Biochemist: The target is the BTB domain of human KCTD19: IKVYVGSHWYATTLQTLLKYPELLSNPQRVYWITYGQTLLIHGDGQMFRHILNFLRLGKLFLPSEFKEWPLFCQEVEEYHIPSLSEAL

The starting binder is a nanobody: EVQLLESGGGEVQPGGSLRLSCAASGFTDSINYMSWYRQAPGKQREWVSTIDPDGDTDYAESVKGRFTISRDNAKNTLYLQMSSLRAEDTAVYYCAKLGLVRINPTLGYLKLYWGQGTLVTVKP

In silico complex, binder last:
């Protein structure tokens, strides 16, 4: 499926997302577009790439000089994924 | 009136087997992902296994080779065959099914529907 977040798109699977089901339990932020089997997510698209890698890997891997930490923490809190919040 | 009804939980000895069942009803969409999750006392709920619309299965590493997910589409029933059970498998097991809630013909949101859970206890 495609995932659009803040003008960025990503390819993933529903199986990957279901490992952390809290993402899909957010109807205020996450929408489904039937044509094209697409999730539309309201959020920061660049920050989402790190979140998606967490969903794939089960771990956060951030650049060693990650300067956008406050923005990233803000985005993480809006997804309400307990395992992701604990990985911070 | 979406419903998920789990059954098959109980007490077993280590090395034993159980088969969990989950009867699903009230779904009108074609998104046919079903999963098992579990929650041990004092711990966060964890994913166990998923079966997708094509019948492809995936498992958490901790249960791979011991648990088998399957589905009977004619009965709308999900199964989890658990074998070689261990004390760490003690938890409330939840059935879940992904559904679509439509706002209009082209837009909606995905919702994960949950059963009430069935307790599996592996006693030493």
């Amino acid at each position: 499926i495609k995932v659009y977040v803040g003008s960025h798109w990503y390819a993933t699977t529903l199986q990957t997302l279901l490992k952390y089901p809290e993402l899909l339990s957010n109807p205020q932020r996450v929408y489904w577009i039937t044509y094209g089997q697409t999730l539309l997510i309201h959020g920061d698209g660049q920050m989402f790439r790190h979140i998606l890698n967490f969903l794939r890997l089960g771990k956060l891997f951030l650049p060693s000089e990650f300067k956008e930490w406050p923005l990233f923490c803000q985005e993480v809190e809006e997804y309400h994924i307990p395992s992701l919040s604990e990985a911070l | 009136e979406v419903q998920l009804l789990e059954s098959g939980g109980g007490e077993v000895q280590p090395g034993g087997s159980l088969r969990l069942s989950c009867a699903a009803s009230g779904f009108t969409d074609s998104i046919n992902y079903m999963s098992w999750y579990r929650q041990a006392p004092g711990k966060q709920r964890e994913w166990v296994s998923t079966i997708d619309p094509d019948g492809d299965t995936d498992y958490a590493e901790s249960v791979k080779g011991r648990f088998t997910i399957s589905r009977d589409n004619a009965k709308n029933t999900l199964y989890l065959q658990m074998s070689s059970l261990r004390a760490e498998d003690t938890a409330v097991y939840y059935c879940a099914k992904l559904g679509l809630v439509r706002i209009n013909p082209t837009l909606g949101y995905l919702k994960l529907y949950w059963g009430q859970g069935t307790l599996v206890t592996v006693k030493p």

Where do they meet?

Structural biologist: The site spans a largely helical stretch of the target, from Leu14 to Leu24, then a loop and a strand carrying Tyr31 and Trp32, followed by Thr34 and Tyr35. The binder's CDR3 pairs backbone to backbone with target Trp32 and Thr34, while its framework covers target Pro21. Numbering is sequential along each chain, not by an antibody scheme. All structures and outcomes here are computed predictions, plausible but untested by experiment.

Biochemist: What does L110F do in CDR3?

Structural biologist: Binder Leu110 rests against target Trp32. The replacement is predicted to be beneficial, and this becomes the working design. Phenylalanine keeps that contact and also reaches target Leu14, Leu24 and Leu39, so the ring probably fills a hydrophobic hollow that leucine leaves partly empty.

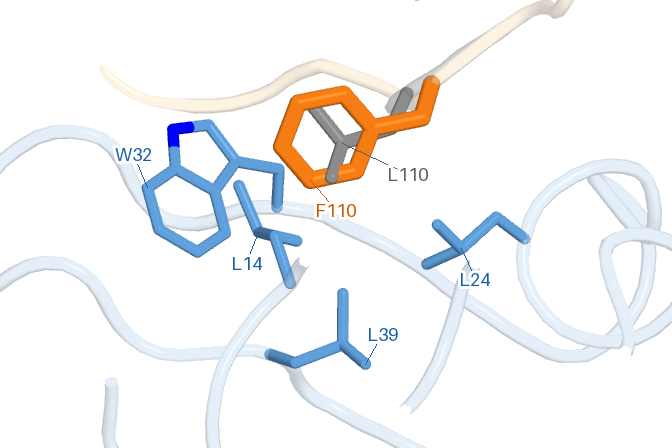
L110F beside target Leu14, Leu24, Trp32 and Leu39, with the old side chain gray, the new one orange and target residues blue. In every panel, a dashed line is a polar contact in that particular model; some don't hold up in repeat predictions, and the text doesn't count them.

Biochemist: And T50Y, in CDR2?

Structural biologist: Binder Thr50 only grazes target Gln15 and Leu18. The modelled interface deteriorates, so threonine stays. Tyrosine lies against Gln15, but binder Leu112 loses its contact with Leu18, suggesting that the extra bulk shifts how the binder sits.

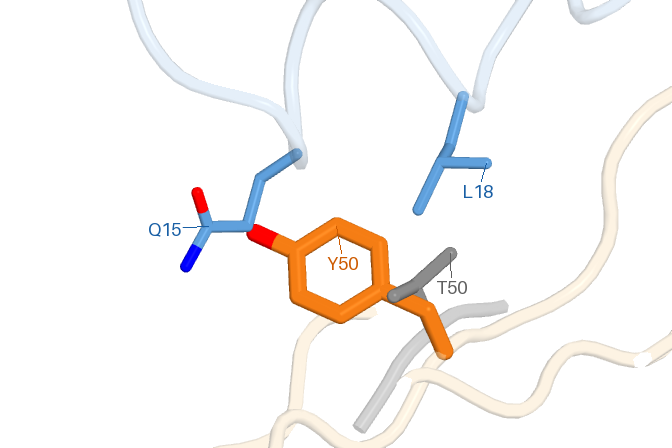
T50Y with target Gln15 and Leu18.

Biochemist: What about D52E, in the same loop?

Structural biologist: Binder Asp52 hydrogen-bonds to target Gln15. The replacement is predicted to be neutral and is not kept. The longer glutamate touches Gln15 without that bond, which therefore seems to matter little.

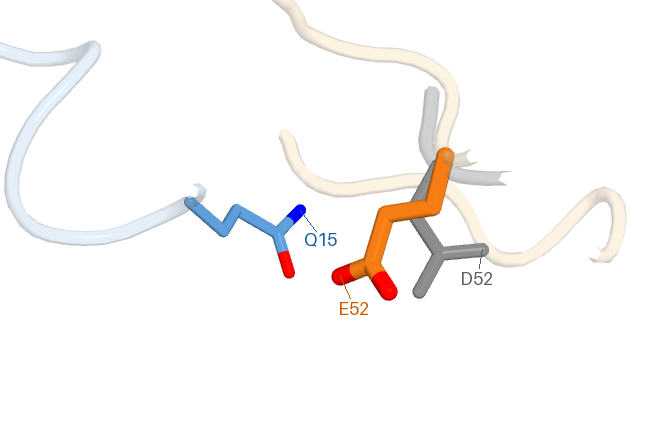
D52E with target Gln15.

Biochemist: How does T106Y fare in CDR3?

Structural biologist: Binder Thr106 shares a backbone hydrogen bond with target Thr34. The modelled interface holds about level, and the working design stands. Tyrosine preserves the bond and adds contact with target Tyr35, without evident benefit.

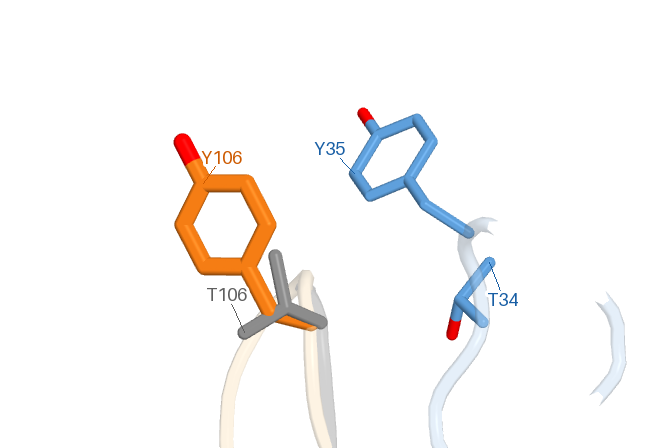
T106Y with target Thr34 and Tyr35.

Biochemist: And Y33D, in CDR1?

Structural biologist: Binder Tyr33 lies against target Leu14, Gln15 and Leu18. The predicted effect is neutral, so tyrosine remains. Aspartate still touches both leucines, though not Gln15, suggesting that the aromatic ring is dispensable here.

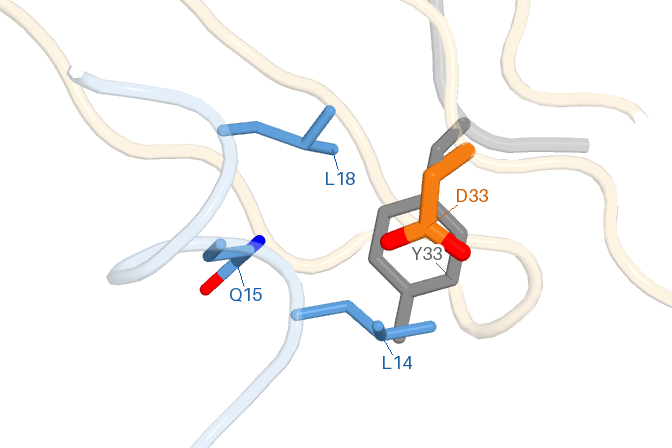
Y33D with target Leu14, Gln15 and Leu18.

Biochemist: What happens with G99D and T106N together?

Structural biologist: In CDR3, Gly99 has no lasting contact with the target, and Thr106 has its backbone bond to target Thr34. The modelled interface improves, and both replacements enter the working design. Asp99 also finds no steady partner, while Asn106 keeps the bond and meets target Tyr35. Tyrosine at 106 reached Tyr35 without benefit, so that contact alone is an unlikely explanation, and neither replacement can take sole credit.

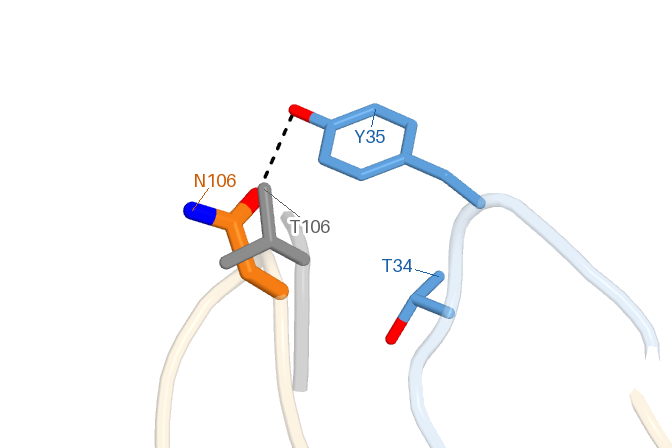
T106N with target Thr34 and Tyr35.

Biochemist: What about N106Q with G108I?

Structural biologist: Binder Asn106 touches target Tyr35 and pairs with the Thr34 backbone, while binder Gly108 pairs with the backbone of target Trp32. The predicted effect is negative, and neither is kept. Both pairings survive, Gln106 adds a bond to Thr34, and Ile108 leans on Trp32 and Thr34. However, binder Leu100 loses Trp32. Isoleucine may crowd it out, though glutamine could share the blame.

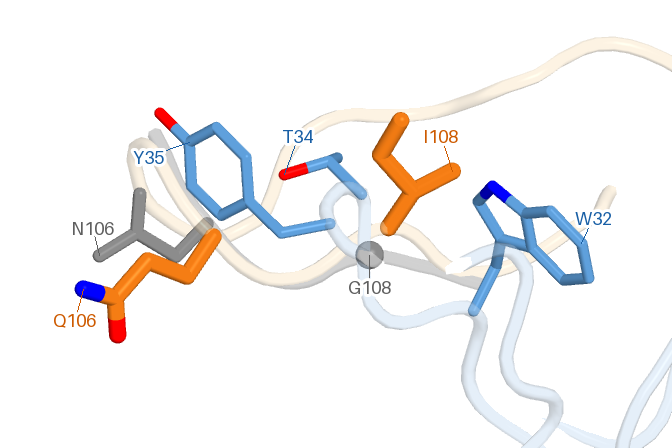
N106Q and G108I with target Trp32, Thr34 and Tyr35.

Biochemist: And G108Q with L112D?

Structural biologist: Binder Gly108 has that pairing with Trp32. Leu112, also in CDR3, covers target Pro21 and Glu22 and makes a backbone hydrogen bond to Ser25. The modelled interface deteriorates sharply, so the pair is dropped. Gln108 keeps the pairing and rests on Trp32, while Asp112 bonds to Ser25 but gives up the packing. A charge beside nonpolar Pro21 is plausibly costly, although this design does not isolate it.

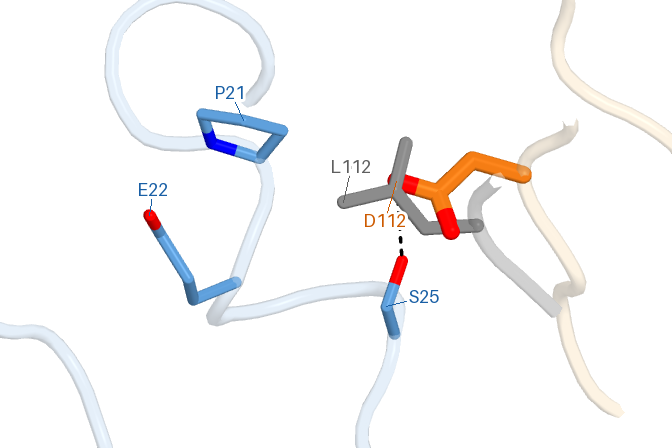
L112D with target Pro21, Glu22 and Ser25.

Biochemist: What does K111Y do?

Structural biologist: Lys111, in CDR3, merely brushes target Ser25. The replacement is predicted to be strongly deleterious, and lysine stays. Tyrosine makes no stable target contact, and binder Ile103 loses target Tyr31, among other shifts. The local contacts do not explain so large an effect.

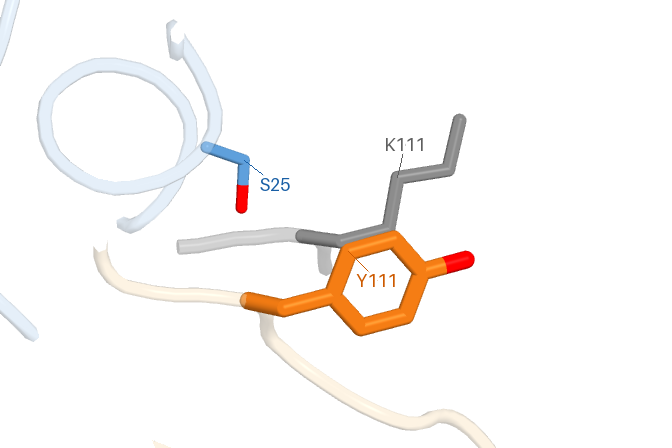
K111Y with target Ser25.

Biochemist: How about L107F with G108R?

Structural biologist: Binder Leu107 sits against target Tyr31, next to the pairing of Gly108 with target Trp32. The predicted effect is negative, leaving the working design unchanged. Phe107 contacts target Ile33 instead, and Arg108 lies along Trp32 with the backbone bond intact. Every design replacing Gly108 fares worse, so glycine's small size or flexibility may matter, but each also carries another replacement.

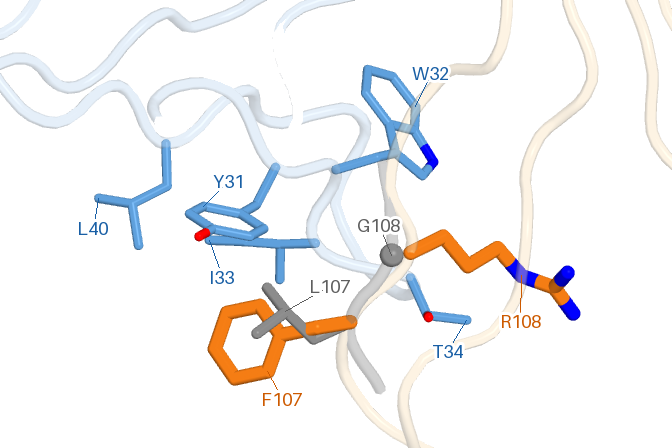
L107F and G108R with target Tyr31, Trp32, Ile33, Thr34 and Leu40.

Biochemist: And F110Y?

Structural biologist: Binder Phe110 now nestles against target Leu24 and Trp32, with a backbone hydrogen bond to Ser25. The predicted effect is strongly negative, so phenylalanine is retained. Tyrosine touches target Leu14, Leu24, Trp32 and Leu39 and bonds to the Gly36 backbone. That bond probably fails to repay the cost of burying a hydroxyl among hydrophobic side chains.

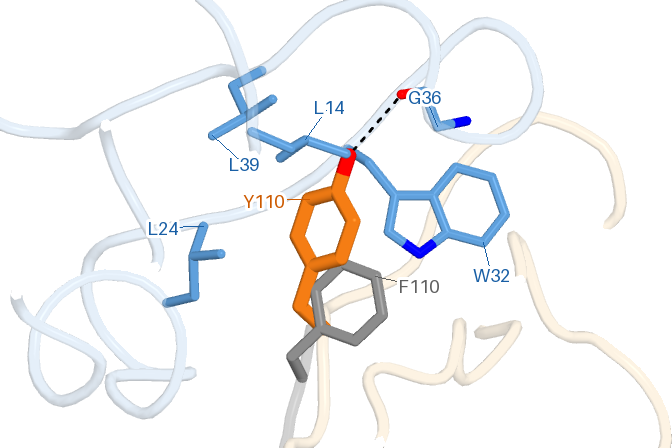
F110Y with target Leu14, Leu24, Trp32, Gly36 and Leu39.

Biochemist: What about L112H?

Structural biologist: Binder Leu112 covers target Pro21 and Glu22 and bonds to Ser25 through its backbone. The modelled interface deteriorates, and leucine stays. Histidine contacts target Leu18 and Pro21 and hydrogen-bonds to Ser25, but leaves Glu22. Together with the aspartate design, this suggests that nonpolar packing suits the spot better than a polar side chain.

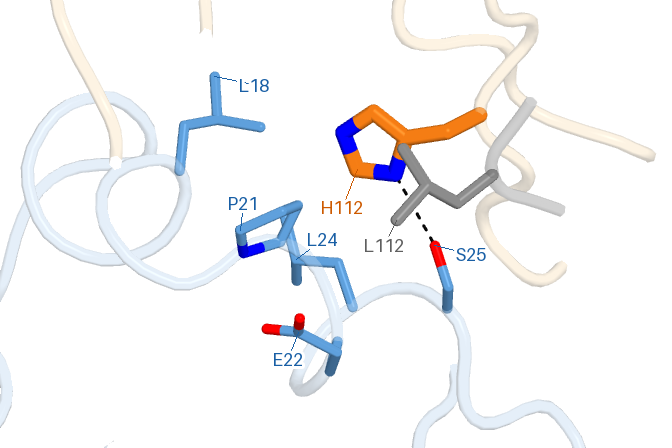
L112H with target Leu18, Pro21, Glu22, Leu24 and Ser25.

Biochemist: What happens with F110L, restoring the starting residue?

Structural biologist: Binder Phe110 spans target Leu24 and Trp32. The reversal is predicted to be strongly deleterious and is discarded. Leucine holds only Trp32, and binder Leu98 also loses Leu24. This supports the idea that the hollow needs a side chain both large and nonpolar.

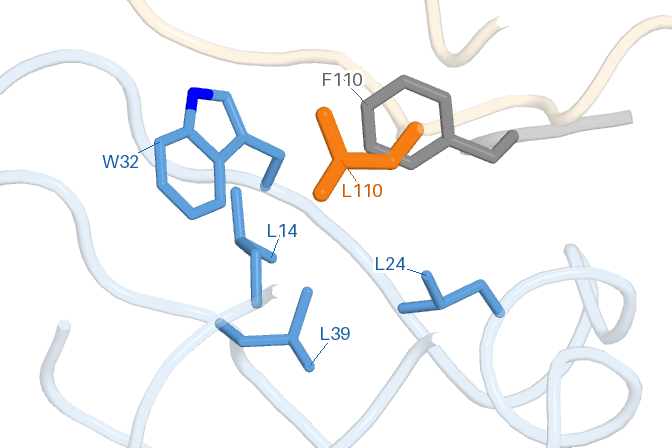
F110L with target Leu14, Leu24, Trp32 and Leu39.

Biochemist: And L98Y, near the start of CDR3?

Structural biologist: Binder Leu98 touches target Leu24. The modelled interface deteriorates greatly, so leucine remains. Tyrosine reaches target Leu18 and Pro21 as well as Leu24, while binder Leu112 loses target Glu22. The ring may be too bulky, or its hydroxyl too polar, for this space.

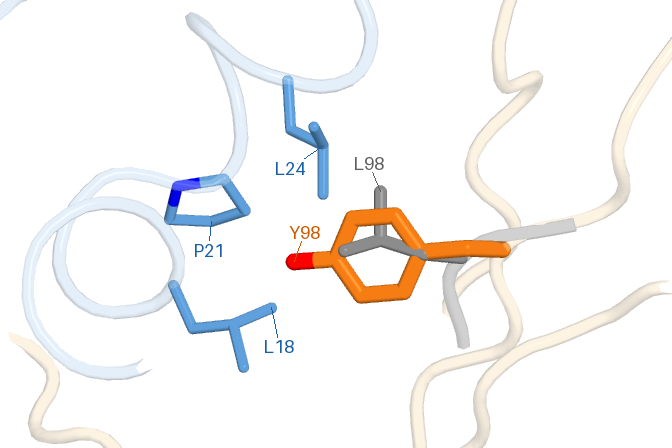
L98Y with target Leu18, Pro21 and Leu24.

Biochemist: How does Y109H fare?

Structural biologist: Tyr109, in CDR3, lies against target Pro27. The predicted effect is strongly negative, and tyrosine is kept. Histidine still touches Pro27, so that contact alone does not explain it. Perhaps the smaller, more polar ring covers proline less well or gives the loop less support.

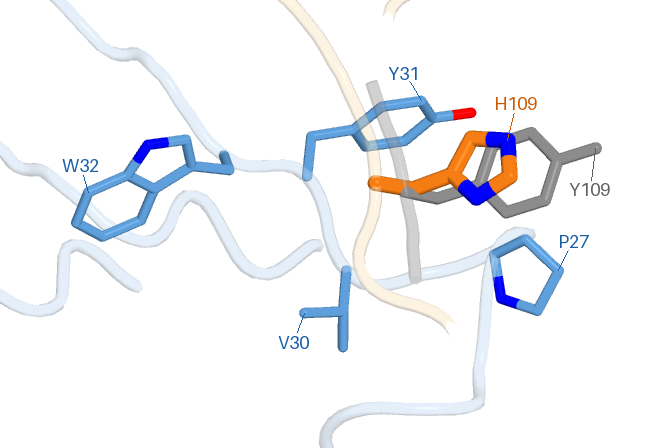
Y109H with target Pro27, Val30, Tyr31 and Trp32.

Biochemist: And D58N, in CDR2?

Structural biologist: Binder Asp58 forms a salt bridge with target Lys19 in the starting design, but hydrogen-bonds to target Gln15 in the working design. The predicted effect is positive, and the replacement is carried forward. Asparagine only skims Gln15, while binder Ile31 gains contact with target Thr34. Shedding a charge that has lost its partner may help, though the contacts do not settle the reason.

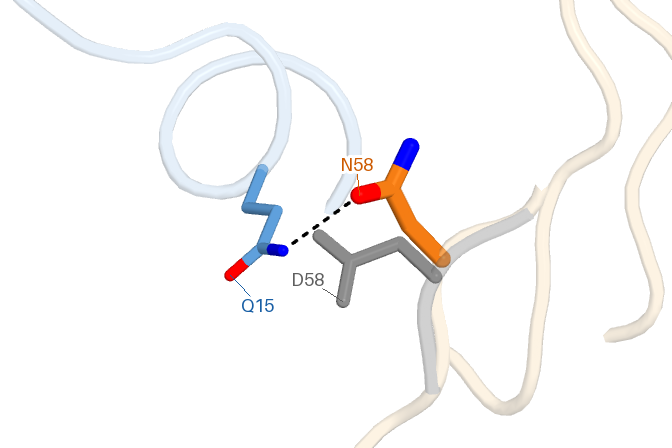
D58N with target Gln15.

Biochemist: Which design comes out best overall?

Structural biologist: The one carrying D58N, G99D, T106N and L110F. Its interface is confidently modelled and is predicted to be far better than the starting one. Its sequence is: EVQLLESGGGEVQPGGSLRLSCAASGFTDSINYMSWYRQAPGKQREWVSTIDPDGDTNYAESVKGRFTISRDNAKNTLYLQMSSLRAEDTAVYYCAKLDLVRINPNLGYFKLYWGQGTLVTVKP

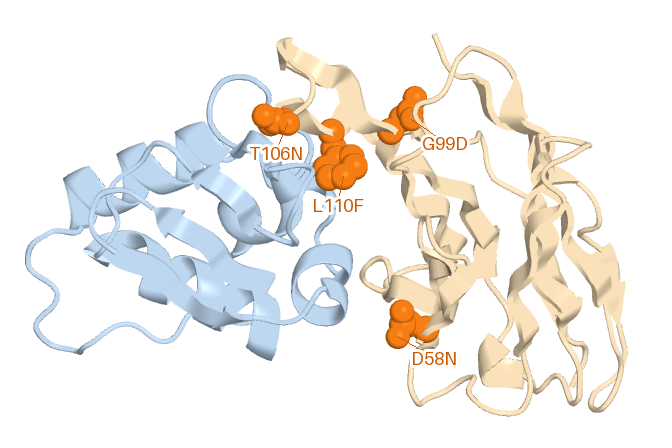
The whole final complex, with the target pale blue, the binder pale orange and the side chains changed from the start as orange spheres.

Biochemist: So what does this target want from a binder?

Structural biologist: The predictions favor a CDR3 that pairs with the backbone of target Trp32 and Thr34, through binder Gly108 and Asn106, and lays well-fitted hydrophobic side chains alongside. Binder Phe110, against target Leu24 and Trp32, has the clearest support. They also favor binder Leu98 at target Leu24, Tyr109 at target Pro27 and Leu112 at target Pro21, which framework Tyr37 and Trp114 also cover. On the binder, neutral asparagine is preferred to aspartate at 58 and lysine to tyrosine at 111, while Asp99 and Asn106 are supported only as a pair.

They disfavor polar groups at binder positions 110 and 112, leucine at 110, histidine at 109, tyrosine at 50 or 98, and possibly any side chain at 108. Several poorer designs gain contacts, so a side chain's size and polarity appear to matter more than how much of the target it touches.